Substitutions in a nanobody against a bacterial TRASH domain-containing protein

The starting design is a 119-residue nanobody that rests its three CDR loops and part of its framework against a bacterial TRASH domain-containing protein. All structures here are predicted, and every verdict on binding is computed from them rather than measured.

Target: MITDPVCGKRINRGKAHAVVEHEGVAYSLCCPLCQAEFERNPRTYAKPALGEKARKKPDRHPYRGQ

Starting design: QVKLEESGGGLVQAGRSLRLSCAASEHIENIDAMGWFRQAPGKERESVAVIRRRRPPPSYADSVKGRFTISRDNAKKTLYLQMNSLKPEDTAVYYCAAKSLDDPYSVSWGQGTQVTVSS

Predicted structure:
């Protein structure tokens, strides 16, 4: 289980909608709405304790927040 | 499960305005977040704006900041997108999305409403 940094919900890592990297830390987002919010304001939500050390894999989800 | 119905799309000239509406079903008591997404032909769906019940303030794609305003009327169970100073690049199908508090893995989507902006 890992915590979505935006909504605070605990999610199964394998069921995360997207994984987004910020400053070397990977964050799991439960849905496209949380993904969009995180990507637009990563400093608001990024707390390294909520993430995992990032790997150099691209996010495979087709959606991308701008 | 929340049912969403968009309206307000259409054909407009560049520089004009449109207001999109998204009516939610009577099952919205568990809605945490709502937003607008859009998909232009041949492109991936992109986020336009997201709003929650409380904090933080709404977020916007850089391409629409200052022109679009998202708002939410909880009493009417309706999400709005005010689109001012429309550009041909805003042409897309616009989708409403809502996230339930009960299921963090699923988002309900509307059928979409076409917005076409001509020069």
């Amino acid at each position: 289980m890992i915590t979505d940094p935006v909504c605070g919900k605990r999610i199964n890592r394998g069921k995360a909608h997207a994984v987004v990297e910020h400053e070397g830390v990977a964050y799991s987002l439960c849905c496209p709405l949380c993904q969009a919010e995180f990507e637009r304001n990563p400093r608001t939500y990024a707390k390294p304790a909520l993430g995992e050390k990032a790997r150099k894999k691209p996010d495979r989800h087709p959606y991308r927040g701008q | 499960q929340v049912k969403l119905e968009e309206s307000g799309g259409g054909l407009v000239q560049a520089g004009r305005s449109l207001r999109l509406s998204c009516a939610a079903s009577e099952h919205i008591e568990n809605i945490d977040a709502m937003g607008w997404f859009r998909q232009a032909p041949g492109k991936e769906r992109e986020s336009v704006a997201v709003i929650r019940r409380r904090r933080p303030p709404p977020s916007y794609a850089d391409s629409v900041k200052g022109r679009f305003t998202i708002s939410r009327d909880n009493a009417k169970k309706t999400l709005y997108l005010q689109m001012n100073s429309l550009k041909p690049e805003d042409t897309a199908v616009y989708y409403c999305a809502a996230k339930s508090l009960d299921d963090p893995y699923s988002v309900s989507w509307g059928q979409g409403t076409q917005v076409t902006v001509s020069s």

Numbering is sequential along each chain, with no antibody scheme. The binder's Ala33, Phe37, Val50 and Trp109 gather around Pro32 and Leu33 on a target helix. Its Arg52 forms a salt bridge with target Glu37, while CDR3 lies along target Lys9 through Asn12 and covers target Cys30 and Cys31.

Say we engineer G35P into CDR1. Gain, loss, or no real change in predicted binding? A loss. Gly35 only grazes target Leu33, but with proline the binder cannot be placed reliably. Proline may distort the backbone here, and the starting design stays.

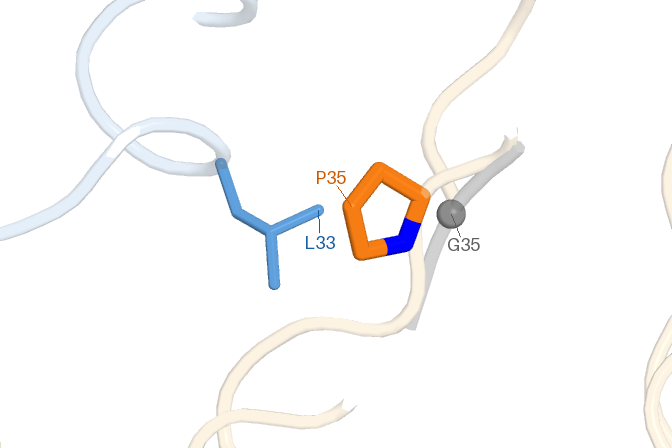
G35P near target Leu33, with the variant laid onto the earlier pose, the old residue gray, the new orange and the target blue. Here and below, any dashes link polar atoms that lie close in one sampled model; the text follows the consensus of the predictions, so the two can differ.

True or false: M34Y in CDR1 with L101Y in CDR3 changes predicted binding very little? True. Binder position 34 stays marginal to target Leu33. Tyr101 loses the backbone hydrogen bond Leu101 makes to target Lys9, with no evident net cost. Neither substitution is kept.

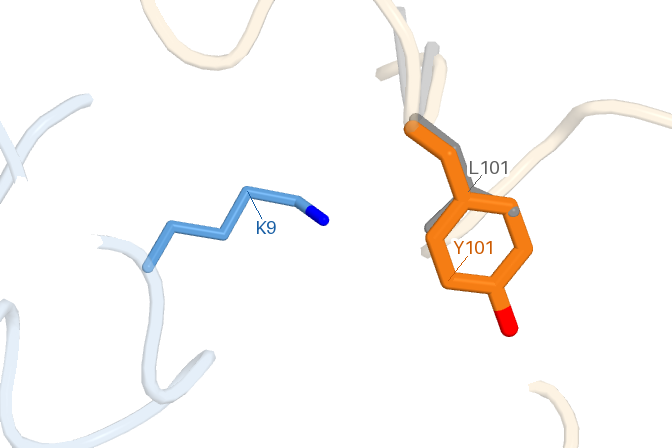
L101Y beside target Lys9.

What would you expect from M34I with Y105H? Expect weaker binding, likely. In CDR3, Tyr105 rests against target Ile11 and Lys15 and hydrogen-bonds to the backbone of target Asn12. The smaller histidine loses all of this, making it the likelier culprit, since Ile34 skims target Leu33 just as methionine does. Both are dropped.

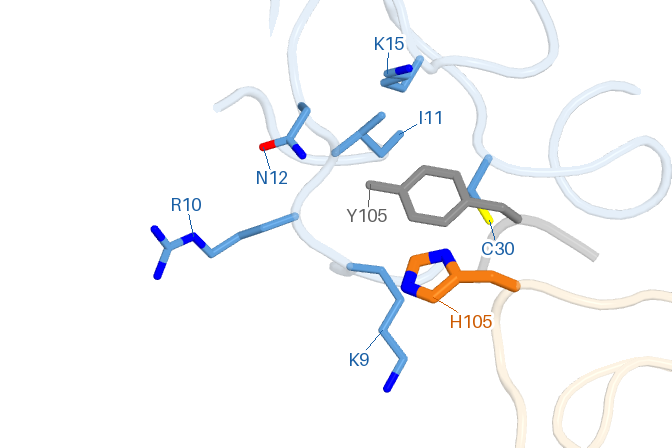
Y105H with target Ile11, Asn12 and Lys15.

How would you rate L101R with P104V, both in CDR3? Beneficial, by prediction. Arg101 preserves the backbone hydrogen bond to target Lys9, and binder Asp103 adds another. Val104 touches target Lys9, Ile11 and Cys30 more lightly than proline, and binder Lys99 nears the like charge of target Lys9. Removing proline may let the loop settle along the target strand, though neither substitution is tested alone. This becomes the best design so far.

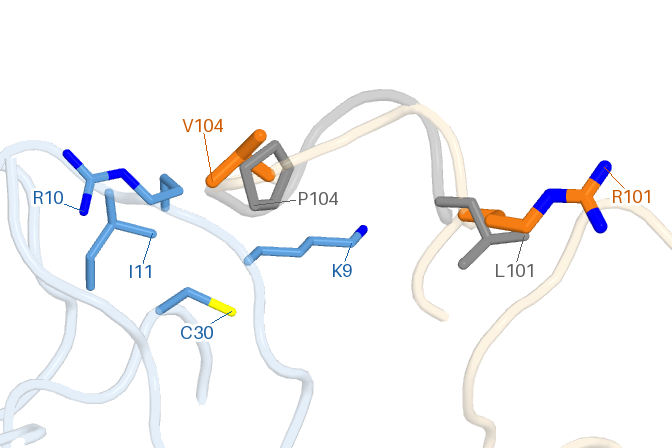
P104V and L101R with target Lys9, Arg10, Ile11 and Cys30.

Is S59E with D102K enhancing, neutral or detrimental to modelled affinity? Detrimental. In CDR2, Glu59 turns serine's glancing contacts into packing against target Glu37 and Arg40 and a hydrogen bond to target Asn41. Binder position 102 stays at the edge of target Lys9. Each substitution puts like charges near each other, which may outweigh the added contacts, and neither is kept.

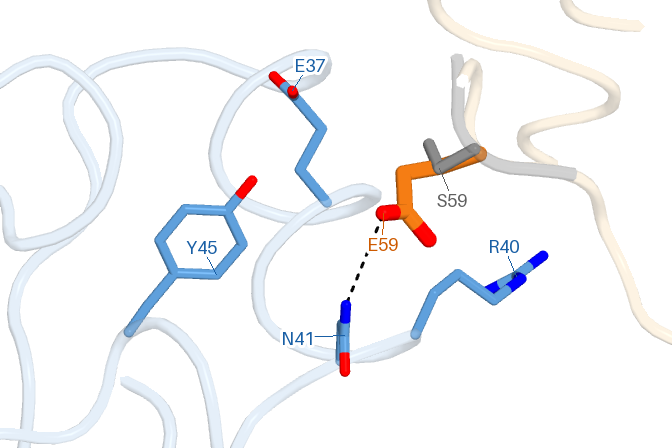
S59E among target Glu37, Arg40 and Asn41.

Should you prioritize R52P with P56L in CDR2? There is no particular reason to, as predicted binding is about unchanged. Pro52 still touches target Glu37 but gives up the salt bridge, while Leu56 settles against target Thr44 and Tyr45. The loss and gain may cancel, and the pair is set aside.

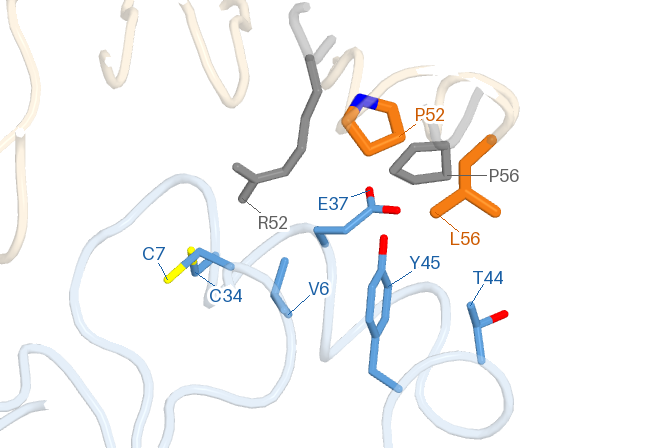
R52P and P56L with target Glu37, Thr44 and Tyr45.

Say this round brings P56K and Y105W. Gain, loss, or no real change? A predicted loss. Lys56, like proline, hardly reaches target Tyr45. Trp105 keeps contact with target Lys15 but loses the hold on target Ile11 and Asn12, suggesting that the larger ring fits poorly. Both are discarded.

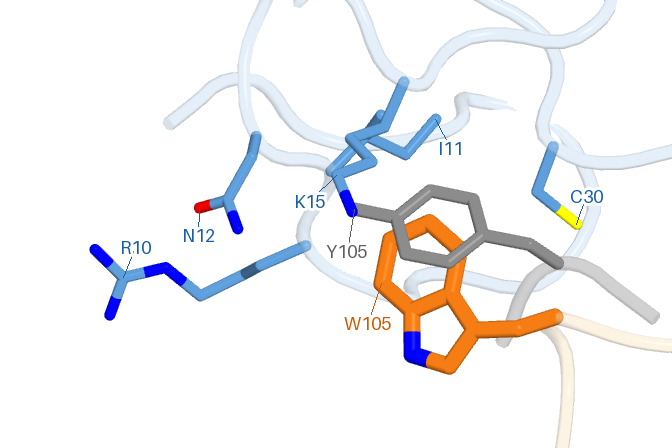
Y105W with target Ile11, Asn12 and Lys15.

True or false: compared with the best design so far, Y105F changes binding very little? False; modelled binding deteriorates. Phe105 lies against target Ile11 and Cys30, but loses target Lys15 and the hydrogen bond to target Asn12. Only a hydroxyl has been removed, so that group probably anchors the ring. Tyr105 stays.

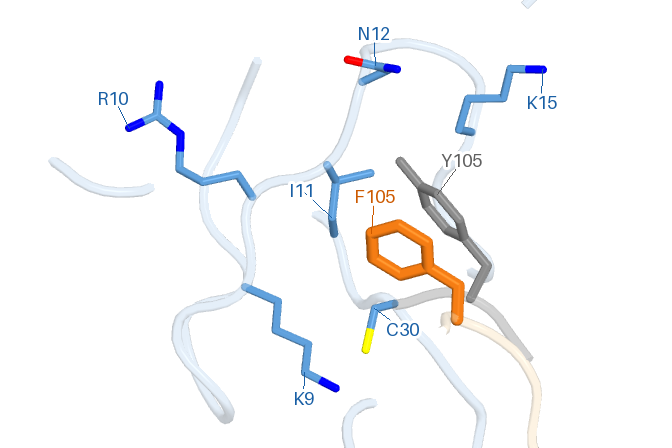
Y105F with target Ile11, Asn12, Lys15 and Cys30.

What would you expect from I31M in CDR1 with S100E in CDR3? Expect stronger binding, probably. The local contacts do not explain it: binder position 31 has no lasting contact either way, and Glu100 loses serine's backbone hydrogen bond to target Lys9. Elsewhere, binder Arg52 trades its salt bridge for contact with target Val6, and binder Ser59 engages target Glu37 and Arg40, so the interface may be resettling. Both substitutions are carried forward.

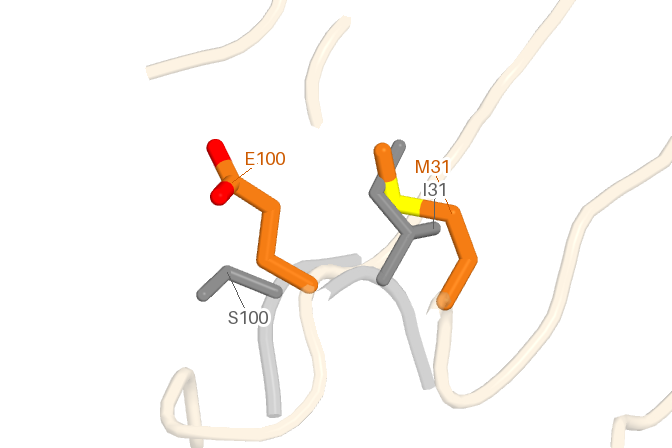
S100E and I31M, with no target residue near enough to draw.

How would you rate M34A with S59Y? Very harmful, by prediction. Met34 scarcely meets the target, whereas Ser59 hydrogen-bonds to target Glu37 and leans on target Arg40. The variant has no dependable placement. Tyrosine may be too bulky, or alanine may hollow out the nanobody's core; this round cannot separate the two. Both are rejected.

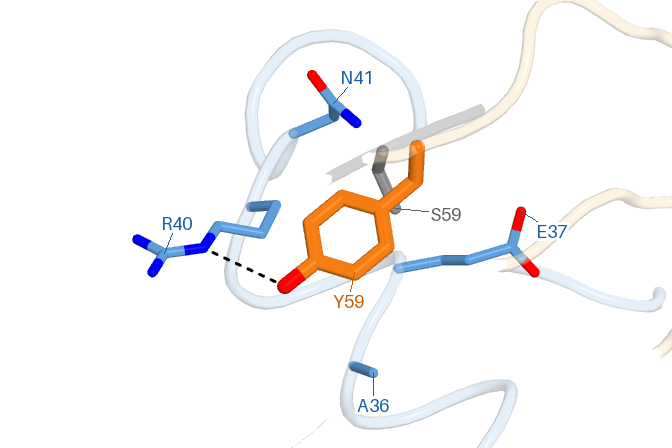
S59Y with target Glu37, Arg40 and Asn41.

How would you classify K99H in CDR3: enhancing, neutral or detrimental? Detrimental to computed affinity. His99 replaces a like-charge encounter with target Lys9 by a hydrogen bond and still touches target Cys31. However, binder Ala97 lets go of target Leu33, and binder Tyr105 of target Cys30. The lost packing may cost more than the new bond earns, and Lys99 stays.

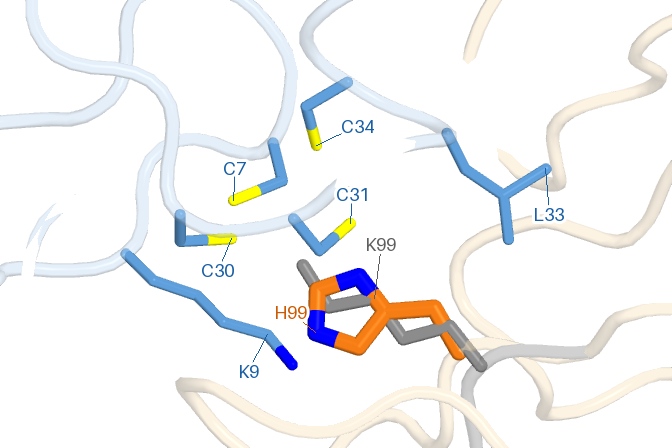
K99H with target Lys9, Cys30, Cys31 and Leu33.

Should you prioritize A33I in CDR1? Yes; predicted binding rises. Alanine rests on target Leu33, while isoleucine also reaches target Glu37, plausibly filling space along the helix with its branched hydrocarbon. Binder Arg52 gains hydrogen bonds to target Tyr45 and the backbone of target Val6. Ile33 joins the best design so far.

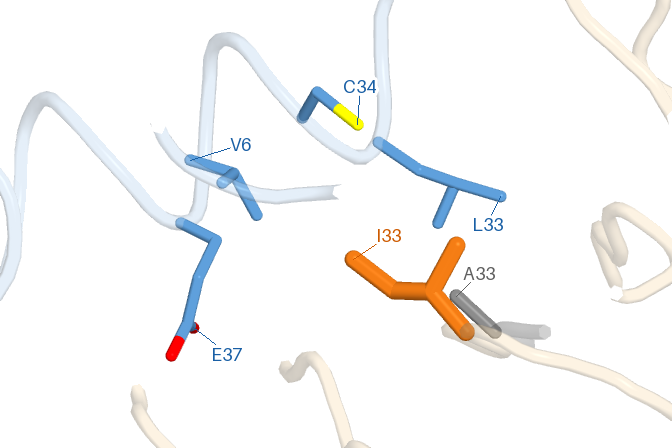
A33I with target Val6, Leu33, Cys34 and Glu37.

Say we introduce S59L. Gain, loss, or no real change? A large predicted loss. Leucine cannot make serine's hydrogen bond to target Glu37 and only brushes target Arg40. The framework slips too, with binder Phe37 leaving target Pro32 and binder Ser47 losing its bonds to target Arg40. This spot appears to need a small polar side chain, and Ser59 stays.

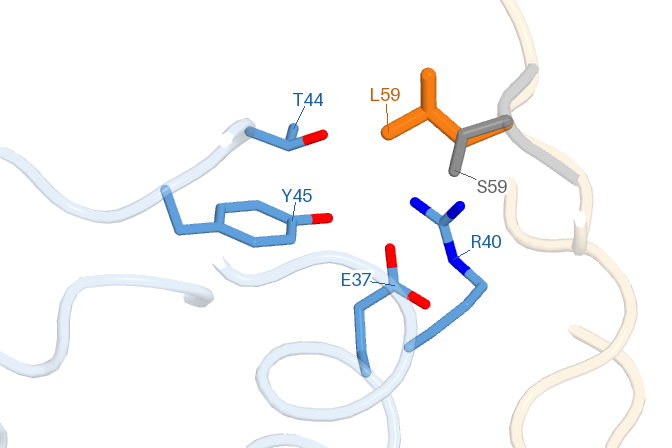
S59L near target Glu37 and Arg40, with the old binder laid onto the new pose.

True or false: V50M with V104Q changes binding very little? False; predicted binding deteriorates sharply. In CDR2, Met50 adds target Leu33 to valine's contact with target Glu37. Val104, by now nestled against target Lys9, Ile11 and Cys30, gives way to a glutamine that instead bonds to the backbone of target Arg10. Either crowding by methionine or lost nonpolar contact could be responsible. Neither is kept.

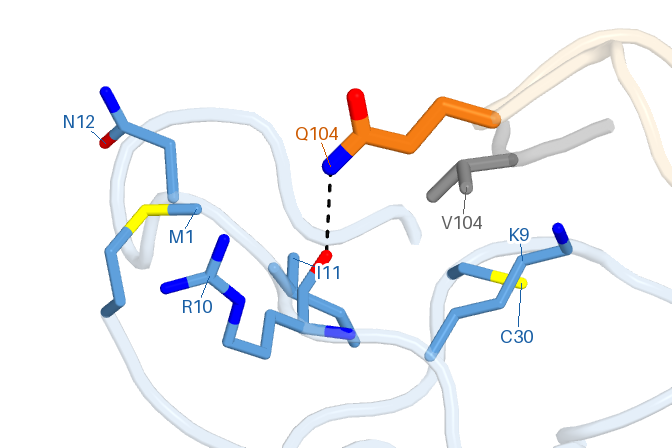
V104Q with target Lys9, Arg10, Ile11 and Cys30.

What would you expect from I28L in CDR1 with P56G? Expect roughly unchanged binding. Binder position 28 makes no consistent contact before or after. Gly56 gives up proline's contact with target Tyr45, which therefore seems dispensable. The best design so far stands.

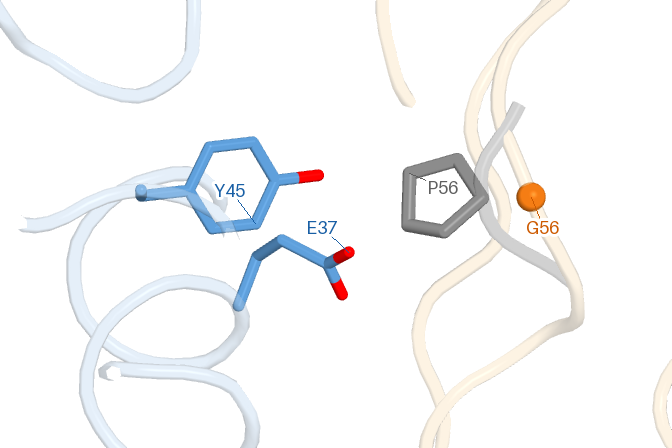
P56G with target Glu37 and Tyr45.

How would you rate P58T in CDR2? Severely harmful to modelled binding. Neither residue holds a contact with the target, and the small shifts elsewhere do not explain so large a drop. Proline may brace the backbone next to binder Ser59, and it is retained.

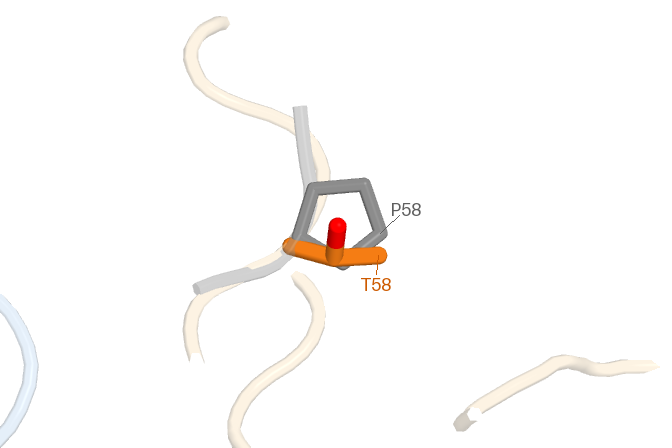
P58T, with no target residue near enough to draw.

Is V50P with R101K enhancing, neutral or detrimental to predicted affinity? Neutral. Lys101 makes the same backbone hydrogen bond to target Lys9 as arginine. Pro50 extends valine's contact with target Glu37 to target Ala36 and Arg40, but binder Ser47 and Tyr60 lose hydrogen bonding to that arginine. It looks like an even trade, and neither is adopted.

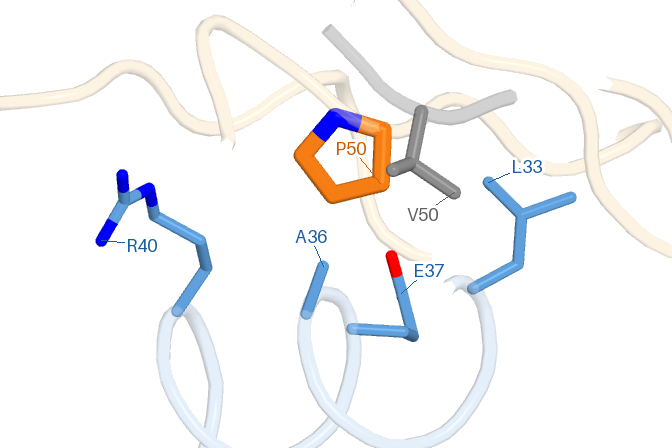
V50P with target Leu33, Ala36, Glu37 and Arg40.

Should you prioritize A98G with Y105W? No; computed binding falls. Binder position 98 remains peripheral to target Leu33. Trp105 again holds only target Lys15, losing target Ile11, Asn12 and Cys30. The repeated pattern points to tryptophan, though glycine may also loosen CDR3. Both are left out.

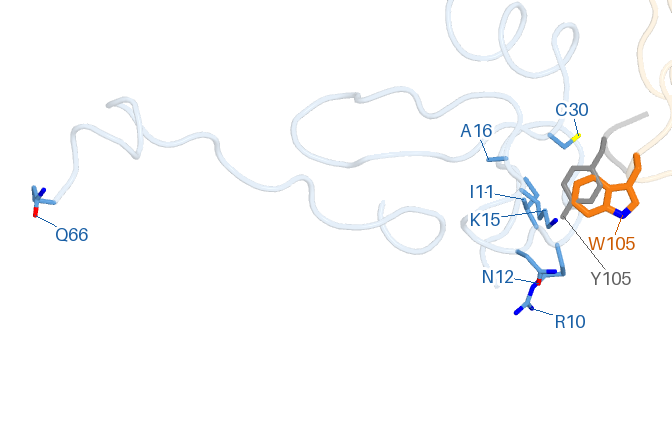
Y105W with target Ile11, Asn12, Lys15 and Cys30.

The best design overall carries I31M, A33I, S100E, L101R and P104V. It is predicted to bind far better than the start, with a confidently modelled interface.

Final design: QVKLEESGGGLVQAGRSLRLSCAASEHIENMDIMGWFRQAPGKERESVAVIRRRRPPPSYADSVKGRFTISRDNAKKTLYLQMNSLKPEDTAVYYCAAKERDDVYSVSWGQGTQVTVSS

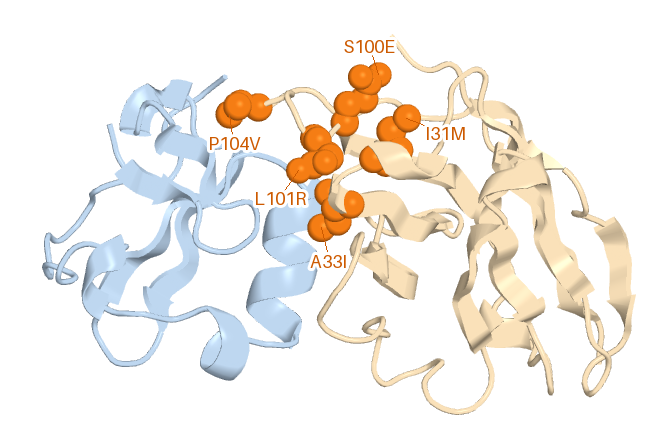
The final complex, with the target pale blue, the binder pale orange and the substituted side chains as orange spheres.

The predictions favor a binder that grips both the target's helix around Leu33 and its strand around Ile11. On the helix, they favor hydrophobic binder residues Ile33, Phe37, Val107 and Trp109 over target Pro32 and Leu33, with Ile33 the only gain traced to a single substitution. Beside target Glu37 and Arg40 they favor the binder's small, polar Ser59, preceded by Pro58.

Along the strand, they favor a backbone hydrogen bond from binder position 101 to target Lys9, a compact nonpolar residue at 104, and Tyr105, whose ring covers target Ile11 while its hydroxyl appears to hold target Asn12. The binder's Arg101 with Val104, and Met31 with Glu100, are supported only as pairs. The predictions argue against proline at binder position 35, threonine at 58, larger residues at 59, histidine at 99 and other aromatic rings at 105, even where the substitution brings new contacts.